Scientist: The target is a bacterial chitooligosaccharide deacetylase, and the binder is a nanobody, with residues numbered sequentially along each chain.

The target sequence is: MLSFDFDAETLWLSRDPDNARRPGTLSQGSYGSKVGVPMILEVLSDAGVMATFFVPGWTAEKHSGRLEMIVAKGHEVGHHGYLHEWVNPDQPEQEEEILVKGLEALKKTVGIVPTGYRSPAWETSPNMIGLLKRYSFFYDSSFMDTVNPYRHHLEDGSDGPIELPVHWSLDDAPFALFSVRAPRTIVTNDHILKVWQDEFREIYRWGGLFNLTMHPQVIGRPSRIALLREFIQWIQTFPGVWFAQGHQIAEAWDKSEN

The starting nanobody, our first reference, is: QVQLQESGGGLVQAGGSLRLSCAASGSISSNNIMGWYRQAPGKEREFVATIRSGGYADYADSVKGRFTISRDNAKNTVYLQMNSLKPEDTAVYYCAVLENGNSLREEDFDYWGQGTQVTVSS

This is the structural model for those sequences.
């Protein structure tokens, strides 16, 4: 599964409201819309593969032209909150309000009603699975507790959404998203490629889910888009690999369990 | 493949009620959207309401609060309860199904019924 969190400016706007007055800071996110998304769509088209984009409601409203391009290419659009707000487990009404705002934004801008959810920063709450069930989400992609898909169950034992697990080692941001407030080494493509290739080889031996999380403002940088192209081509040398969207994986897993 | 059988259309006075139903035959995915579209004479087909297999519903603004969509997953049947009907609700109502997708766009729906006439007299 190739997946992209199309955060745009929301990553910075959510951390500090004062960032709305800081165009230099926001330009880090704007790059994802202006350059990153078009470049990613070209790479995916050239490879003949489909992907999943998790889109905050604010991004859908602000960057509707780019989101329309994603939809027009046939990629899945999933829910990524509204302004990339971190879930507050003490505020369940706010959690629902944010979910509804994201649903309305995707519906109004591009006519999409997402069946998949990914929580901003992979922050979760005790209420989230029950909330996703109430709004008829088919799958979630925010938990790190397994490699392979599984079904959530509510406290009453009823079926919840299917989980498509994630992990920080299968994410571009830990390697390549610099933060002045939490600085880290900007690593080479060879470092990133080696980590992802080692994970892919072992997951391939397992017959498991390889769920890669990327950010257009990160993977869409000049050298990083070349990394993405190289990695996809390398994966395509393996027999029996299925490049699938999140809803397709969840459905195939659900059928295999019954 | 999937065939859609609509029923419940007819003539009703303004302020009255009708209940439409649509049964889907054949095999559809567990993750589907069922819904209703309508077309008035000389107009384009427009969205009315959709409901997901999990029960989440979406409505057009023009029918919100007056129409209620529901479904019976065991029967693969969708219902549209239409209350407080107005002459402007007069149209052919089409049942539609989207397999394994996430769109409200008319062009993305996989299966369509033949339509049922609803006429609201003033």
């Amino acid at each position: 599964m190739l997946s992209f969190d199309f955060d745009a400016e929301t990553l910075w706007l959510s951390r500090d409201p004062d960032n709305a007055r800081r165009p230099g800071t926001l330009s880090q996110g704007s790059y994802g819309s202006k350059v990153g998304v078009p470049m990613i769509l070209e790479v995916l088209s050239d490879a003949g593969v489909m992907a999943t984009f998790f889109v905050p409601g604010w991004t859908a409203e602000k960057h509707s032209g780019r989101l329309e391009m994603i939809v027009a290419k046939g990629h899945e659009v999933g829910h990524h909150g509204y302004l990339h707000e971190w879930v507050n487990p003490d505020q369940p009404e706010q959690e629902e309000e944010i979910l509804v705002k994201g649903l309305e934004a995707l519906k109004k801008t591009v006519g999409i009603v997402p069946t998949g959810y990914r929580s901003p920063a992979w922050e979760t709450s005790p209420n989230m699975i029950g909330l996703l069930k109430r709004y008829s989400f088919f799958y979630d992609s925010s938990f790190m507790d397994t490699v392979n898909p599984y079904r959530h169950h509510l406290e009453d034992g009823s079926d919840g959404p299917i989980e498509l697990p994630v992990h920080w080692s299968l994410d571009d941001a830990p390697f390549a998203l610099f933060s002045v407030r939490a600085p880290r080494t900007i690593v080479t493509n060879d470092h990133i490629l080696k980590v992802w290739q080692d994970e892919f080889r072992e997951i391939y031996r397992w017959g498991g889910l390889f769920n890669l999380t990327m950010h257009p403002q990160v993977i869409g940088r000049p050298s990083r888009i070349a990394l993405l192209r190289e990695f996809i081509q390398w994966i395509q040398t393996f027999p029996g690999v299925w490049f699938a969207q999140g809803h397709q994986i969840a459905e195939a897993w659900d059928k295999s369990e019954n | 493949q999937v065939q859609l059988q609509e029923s419940g259309g007819g003539l009703v006075q303004a302020g009255g009620s009708l209940r439409l139903s649509c049964a889907a035959s054949g095999s559809i995915s567990s993750n589907n959207i069922m819904g209703w579209y309508r077309q008035a004479p000389g107009k384009e087909r427009e969205f009315v309401a959709t409901i997901r297999s999990g029960g989440y519903a979406d409505y057009a603004d023009s029918v919100k609060g007056r129409f209620t969509i529901s479904r019976d997953n065991a029967k693969n049947t969708v219902y549209l309860q239409m209350n407080s009907l107005k002459p402007e609700d007069t149209a052919v109502y089409y049942c539609a199904v989207l397999e394994n997708g996430n769109s409200l766009r008319e062009e993305d729906f996989d299966y369509w019924g033949q339509g049922t006439q609803v006429t609201v007299s003033s």

Where does it sit?

Colleague: On a patch of the target that includes the loop from G111 to T115, the stretch from Y135 to F138, and helices bearing E68, K107, H247 and E251. Every structure and binding outcome here is computed, with no measured affinity behind it.

Scientist: What happens with R52L and Y56R, both in the binder's CDR2?

Colleague: This variant is predicted to bind far more tightly. L52 gives up the arginine's hydrogen bonds to the target backbone at V113 and P114 but still rests against T115 and S136. R56 keeps the tyrosine's contacts with L103, Y135 and S136, and adds hydrogen bonds to the backbone of P114 and Y135. Arginine may be better placed to reach backbone carbonyls from 56, though the swaps' effects can't be separated. Both enter the reference.

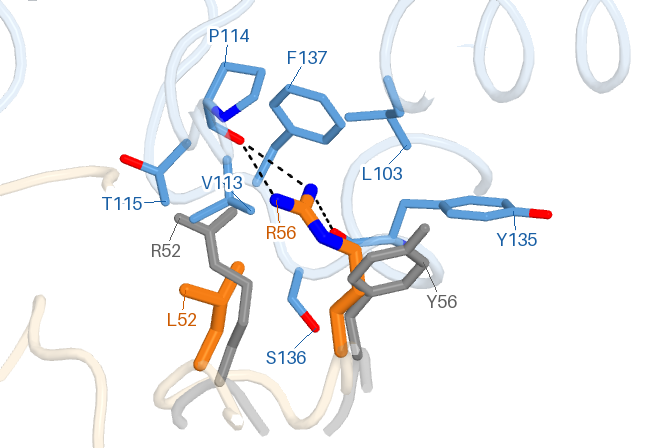
R52L and Y56R near target L103, V113 to T115, Y135 and S136, with old side chains gray, new ones orange and target residues blue. Dashes in these pictures mark polar contacts in a single prediction; the discussion ignores those that don't recur across predictions.

Scientist: And N100S with L104A, in CDR3?

Colleague: It underperforms in silico. S100 hydrogen-bonds to the target's H247, which N100 only grazes in the reference. A104 keeps the contacts with G111 and V113 but loses leucine's packing against K107, and the binder's S30 lets go of E251 and D254. The smaller side chain at 104 may cover too little surface. Neither swap is kept.

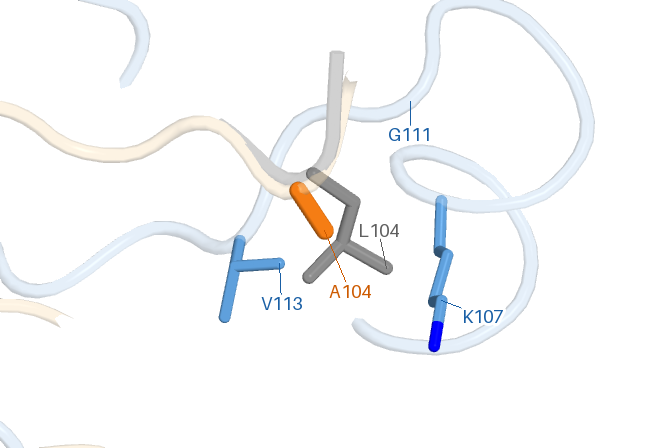
L104A beside target K107, G111 and V113.

Scientist: What about G101Q and N102I, in the same loop?

Colleague: Predicted binding is far weaker, and the variant can't be placed reliably on the target. In the reference, G101 brushes H247, while N102 hydrogen-bonds to the target backbone at V77 and V113. Glutamine may crowd a tight spot, or branched isoleucine may fit poorly, but without a pose that is guesswork. The reference stands.

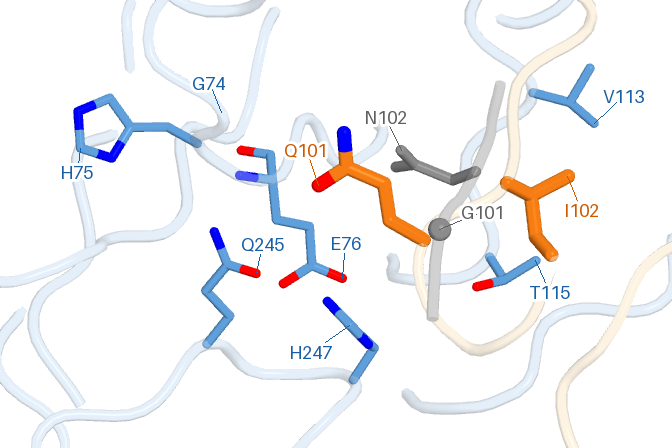
G101Q and N102I near target E76, V113, T115 and H247.

Scientist: How do S30R in CDR1 and L104I in CDR3 fare?

Colleague: Together they outperform the reference in silico. R30 trades serine's side-chain hydrogen bonds to the target's E251 and D254 for a salt bridge with D254, keeping the backbone bond to E251. I104 retains leucine's contacts and also packs against G111. A positive charge plausibly suits that acidic helix, as a branched hydrocarbon suits the surface by V113. Both carry forward.

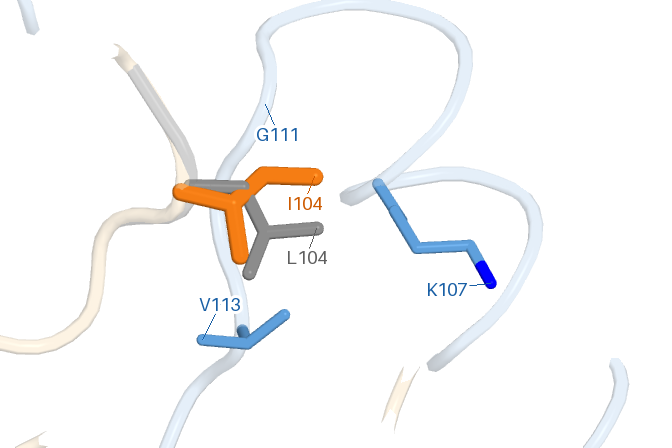
L104I against target K107, G111 and V113.

Scientist: Suppose we pair G54R in CDR2 with N102Y in CDR3.

Colleague: That variant is predicted to bind more weakly. R54 keeps glycine's backbone bond to the target's S136 and lies against S136 and F138, but the neighboring G55 loses its own bond to S136. Y102 exchanges the hydrogen bond to V77 for packing on E76, I112 and H247, and still holds the V113 backbone. Each swap brings gains and losses, so neither can be singled out, and both are dropped.

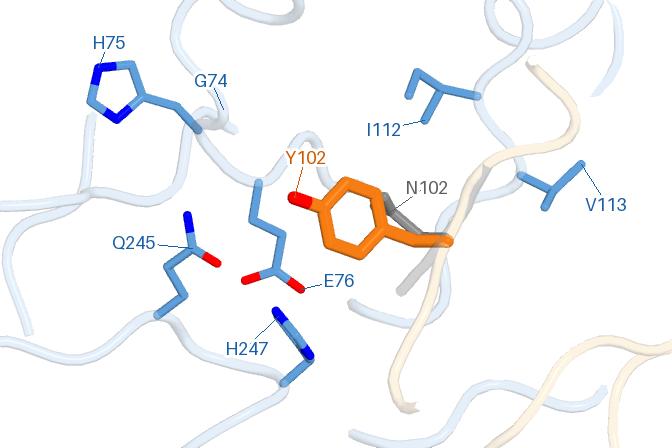
N102Y among target E76, I112, V113 and H247.

Scientist: And G54R with N100A?

Colleague: It underperforms by a wide margin in silico. R54 again lies on the target's S136 and F138 while G55 loses its bond. A100 has no lasting contact, whereas N100 bonds to H247 through its backbone. Alanine has the same backbone atoms, so the loop may have shifted. We keep the reference.

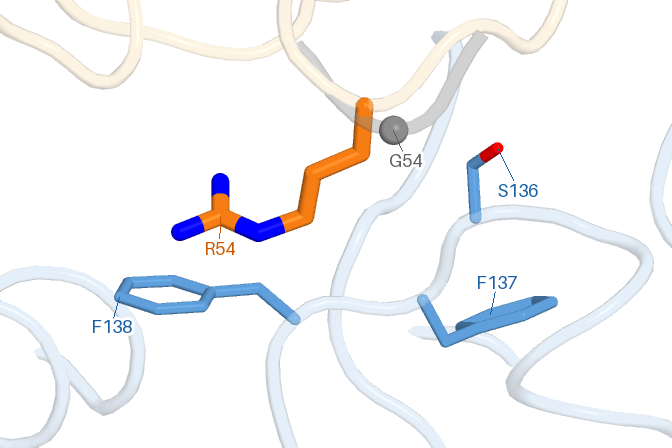
G54R next to target S136, F137 and F138.

Scientist: What if N100A goes with N102Y?

Colleague: Much weaker binding is predicted. A100 again loses the target's H247. Y102 keeps the V113 backbone bond and touches H247, but it gives up the V77 bond without gaining any packing on E76 or I112. This part of CDR3 seems poorly seated, and neither swap is adopted.

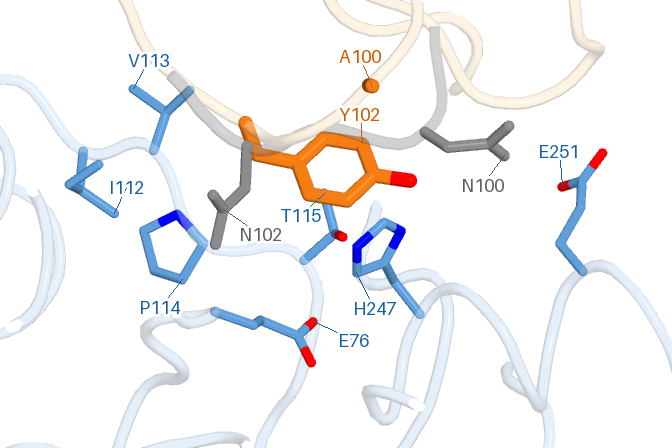
N100A and N102Y near target E76, I112, V113 and H247.

Scientist: How about N102D and S103Y?

Colleague: The variant falls far below the reference in silico, with no trustworthy placement. In the reference, N102 bonds to the target backbone at V77 and V113, and S103 to that of G111. Aspartate lacks asparagine's side-chain hydrogen-bond donor and would put a negative charge near E76, while tyrosine may be too large for serine's place. Those are only inferences, and the reference is unchanged.

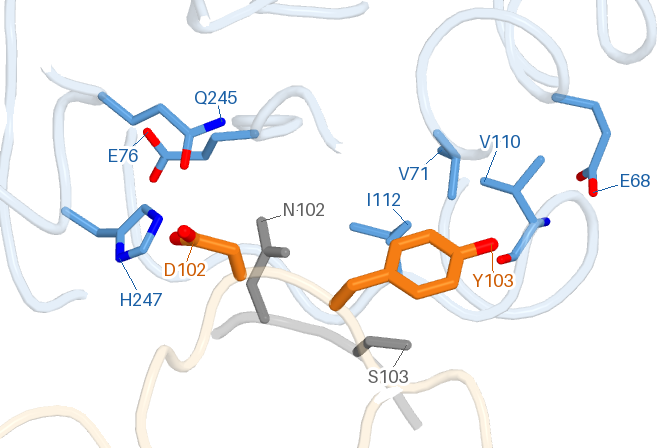
N102D and S103Y, laid onto the earlier design's pose, near target E68, V71, E76, V110 and I112.

Scientist: What does L98N with N102Y do, both in CDR3?

Colleague: Tighter binding is predicted. Y102 gives up the V77 bond, spreads its ring over the target's E76, I112 and H247, and keeps the V113 backbone bond. In CDR1, R30 gains packing on E251 and K255, and N31 bonds to T115, although S103 loses its bond to G111. Position 98 has no steady contact before or after, so any role it has is probably indirect, perhaps in shaping the loop. Given its earlier showings, tyrosine seems to depend on its companions. Both swaps join the reference.

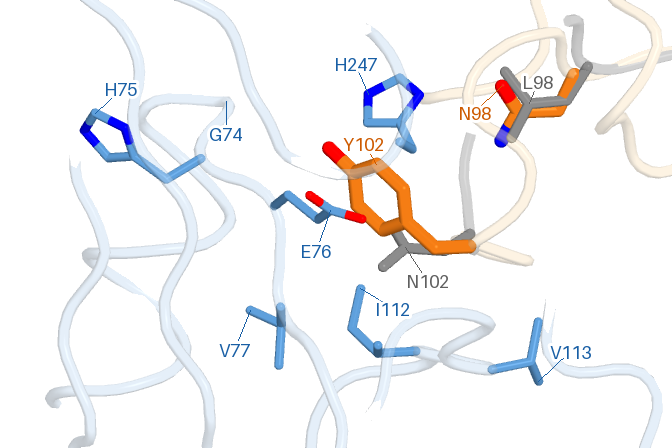
L98N and N102Y, shown with target E76, V77, I112, V113 and H247.

Scientist: On this reference, what do G54R and N100A give?

Colleague: They underperform in silico. A100 now keeps the backbone bond to the target's H247. R54 packs on S136 and F138 but comes near the target's R151, a like charge, and the binder's G55 and L52 both lose contact with S136. That hints at a disturbed CDR2. Neither swap stays.

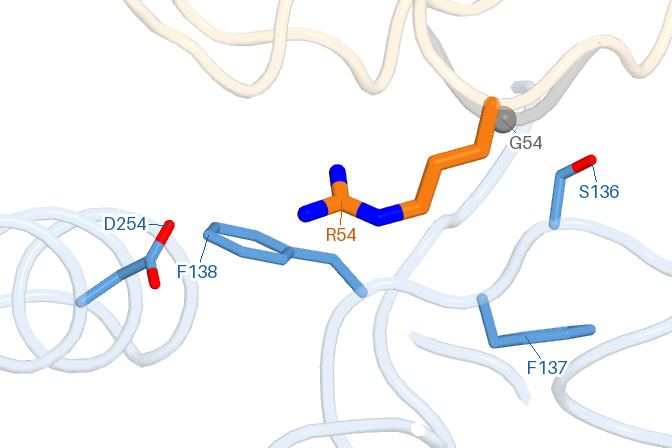
G54R with target S136, F138 and D254.

Scientist: And G54R with A57P, also in CDR2?

Colleague: This one is predicted to bind far more weakly. R54 makes its usual contacts with the target's S136 and F138, and neither alanine nor proline at 57 holds on to the target. Over in CDR1, R30 loses its hold on E251 and its bond to the D254 backbone. Proline restricts the backbone and could reshape the loop, but the local contacts don't explain so large a drop. The reference holds.

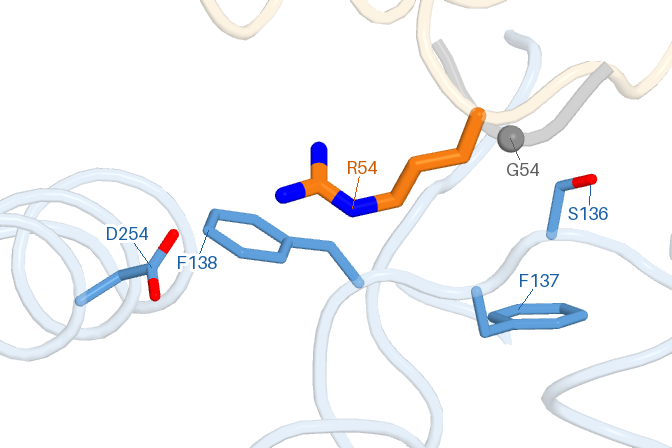
G54R alongside target S136, F137, F138 and D254.

Scientist: What about N100A with D108S, in CDR3?

Colleague: Predicted binding is about the same. A100 preserves the backbone bond to the target's H247, and position 108 makes no lasting contact either way. The asparagine side chain seems dispensable in this setting, which points toward G54R as the liability when it accompanies N100A on this reference. With no gain, neither swap is taken.

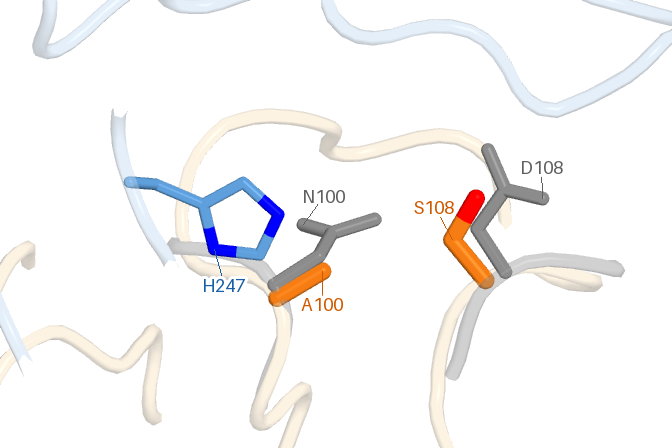
N100A and D108S, with target H247.

Scientist: How do Y102L and I104Y compare?

Colleague: They underperform heavily in silico, and no dependable pose emerges. Leucine would offer less surface than the ring that covers the target's E76, I112 and H247. Tyrosine may be too bulky where I104 fits against K107, G111 and V113. Either could be responsible, and both are left out.

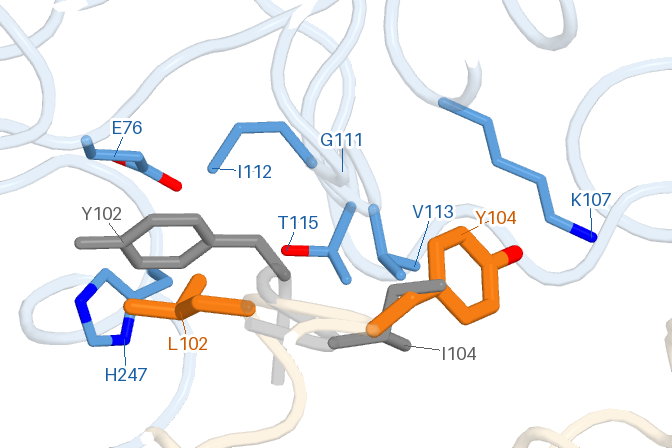
Y102L and I104Y near target E76, K107, G111, I112, V113 and H247.

Scientist: And I33L in CDR1 with G54R?

Colleague: The prediction is weaker binding. L33 packs against the target's V113, which isoleucine only skims, and R54 again covers S136 and F138. But R30 loses E251 and the D254 backbone, and the binder's D58 comes close to the like-charged E104. Every variant with G54R underperforms, so glycine's small size or flexibility may help seat the binder, though that swap never appears alone. The reference stays.

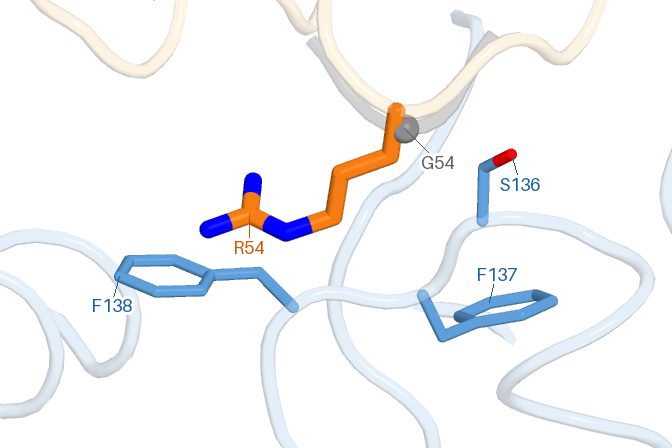
G54R facing target S136, F137 and F138.

Scientist: Which design comes out best overall?

Colleague: The one carrying S30R, R52L, Y56R, L98N, N102Y and L104I. It is predicted to bind far more tightly than the start, and its interface is modelled with confidence.

Its sequence is: QVQLQESGGGLVQAGGSLRLSCAASGSISRNNIMGWYRQAPGKEREFVATILSGGRADYADSVKGRFTISRDNAKNTVYLQMNSLKPEDTAVYYCAVNENGYSIREEDFDYWGQGTQVTVSS

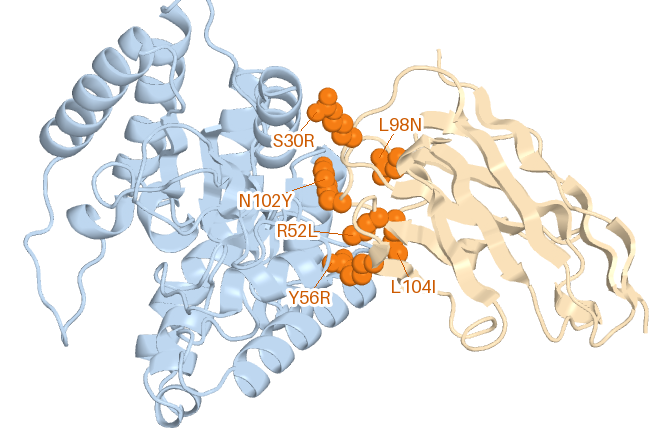
The final complex, with the target pale blue, the binder pale orange and side chains that differ from the start as orange spheres.

Scientist: So what does this target want from a binder?

Colleague: The predictions favor a CDR3 that hydrogen-bonds along the target's backbone, from binder position 102 to V113 and from 104 to G111. They favor a medium-sized aliphatic side chain at 104 and, in the company of N98, tyrosine at 102 over E76, I112 and H247. At 100, the backbone bond to H247 seems to matter more than the side chain.

In CDR2, they favor leucine at 52 paired with arginine at 56, and glycines at 54 and 55 against the target's S136. Complementary charges complete the interface: the binder's R30 with D254, D58 with K107, and R105 with E68.

They count against arginine at 54, proline at 57, added bulk at 101 or 103, isoleucine, leucine or aspartate at 102, and alanine or tyrosine at 104. Each of those comes paired with another swap, so these are cautions drawn from combinations.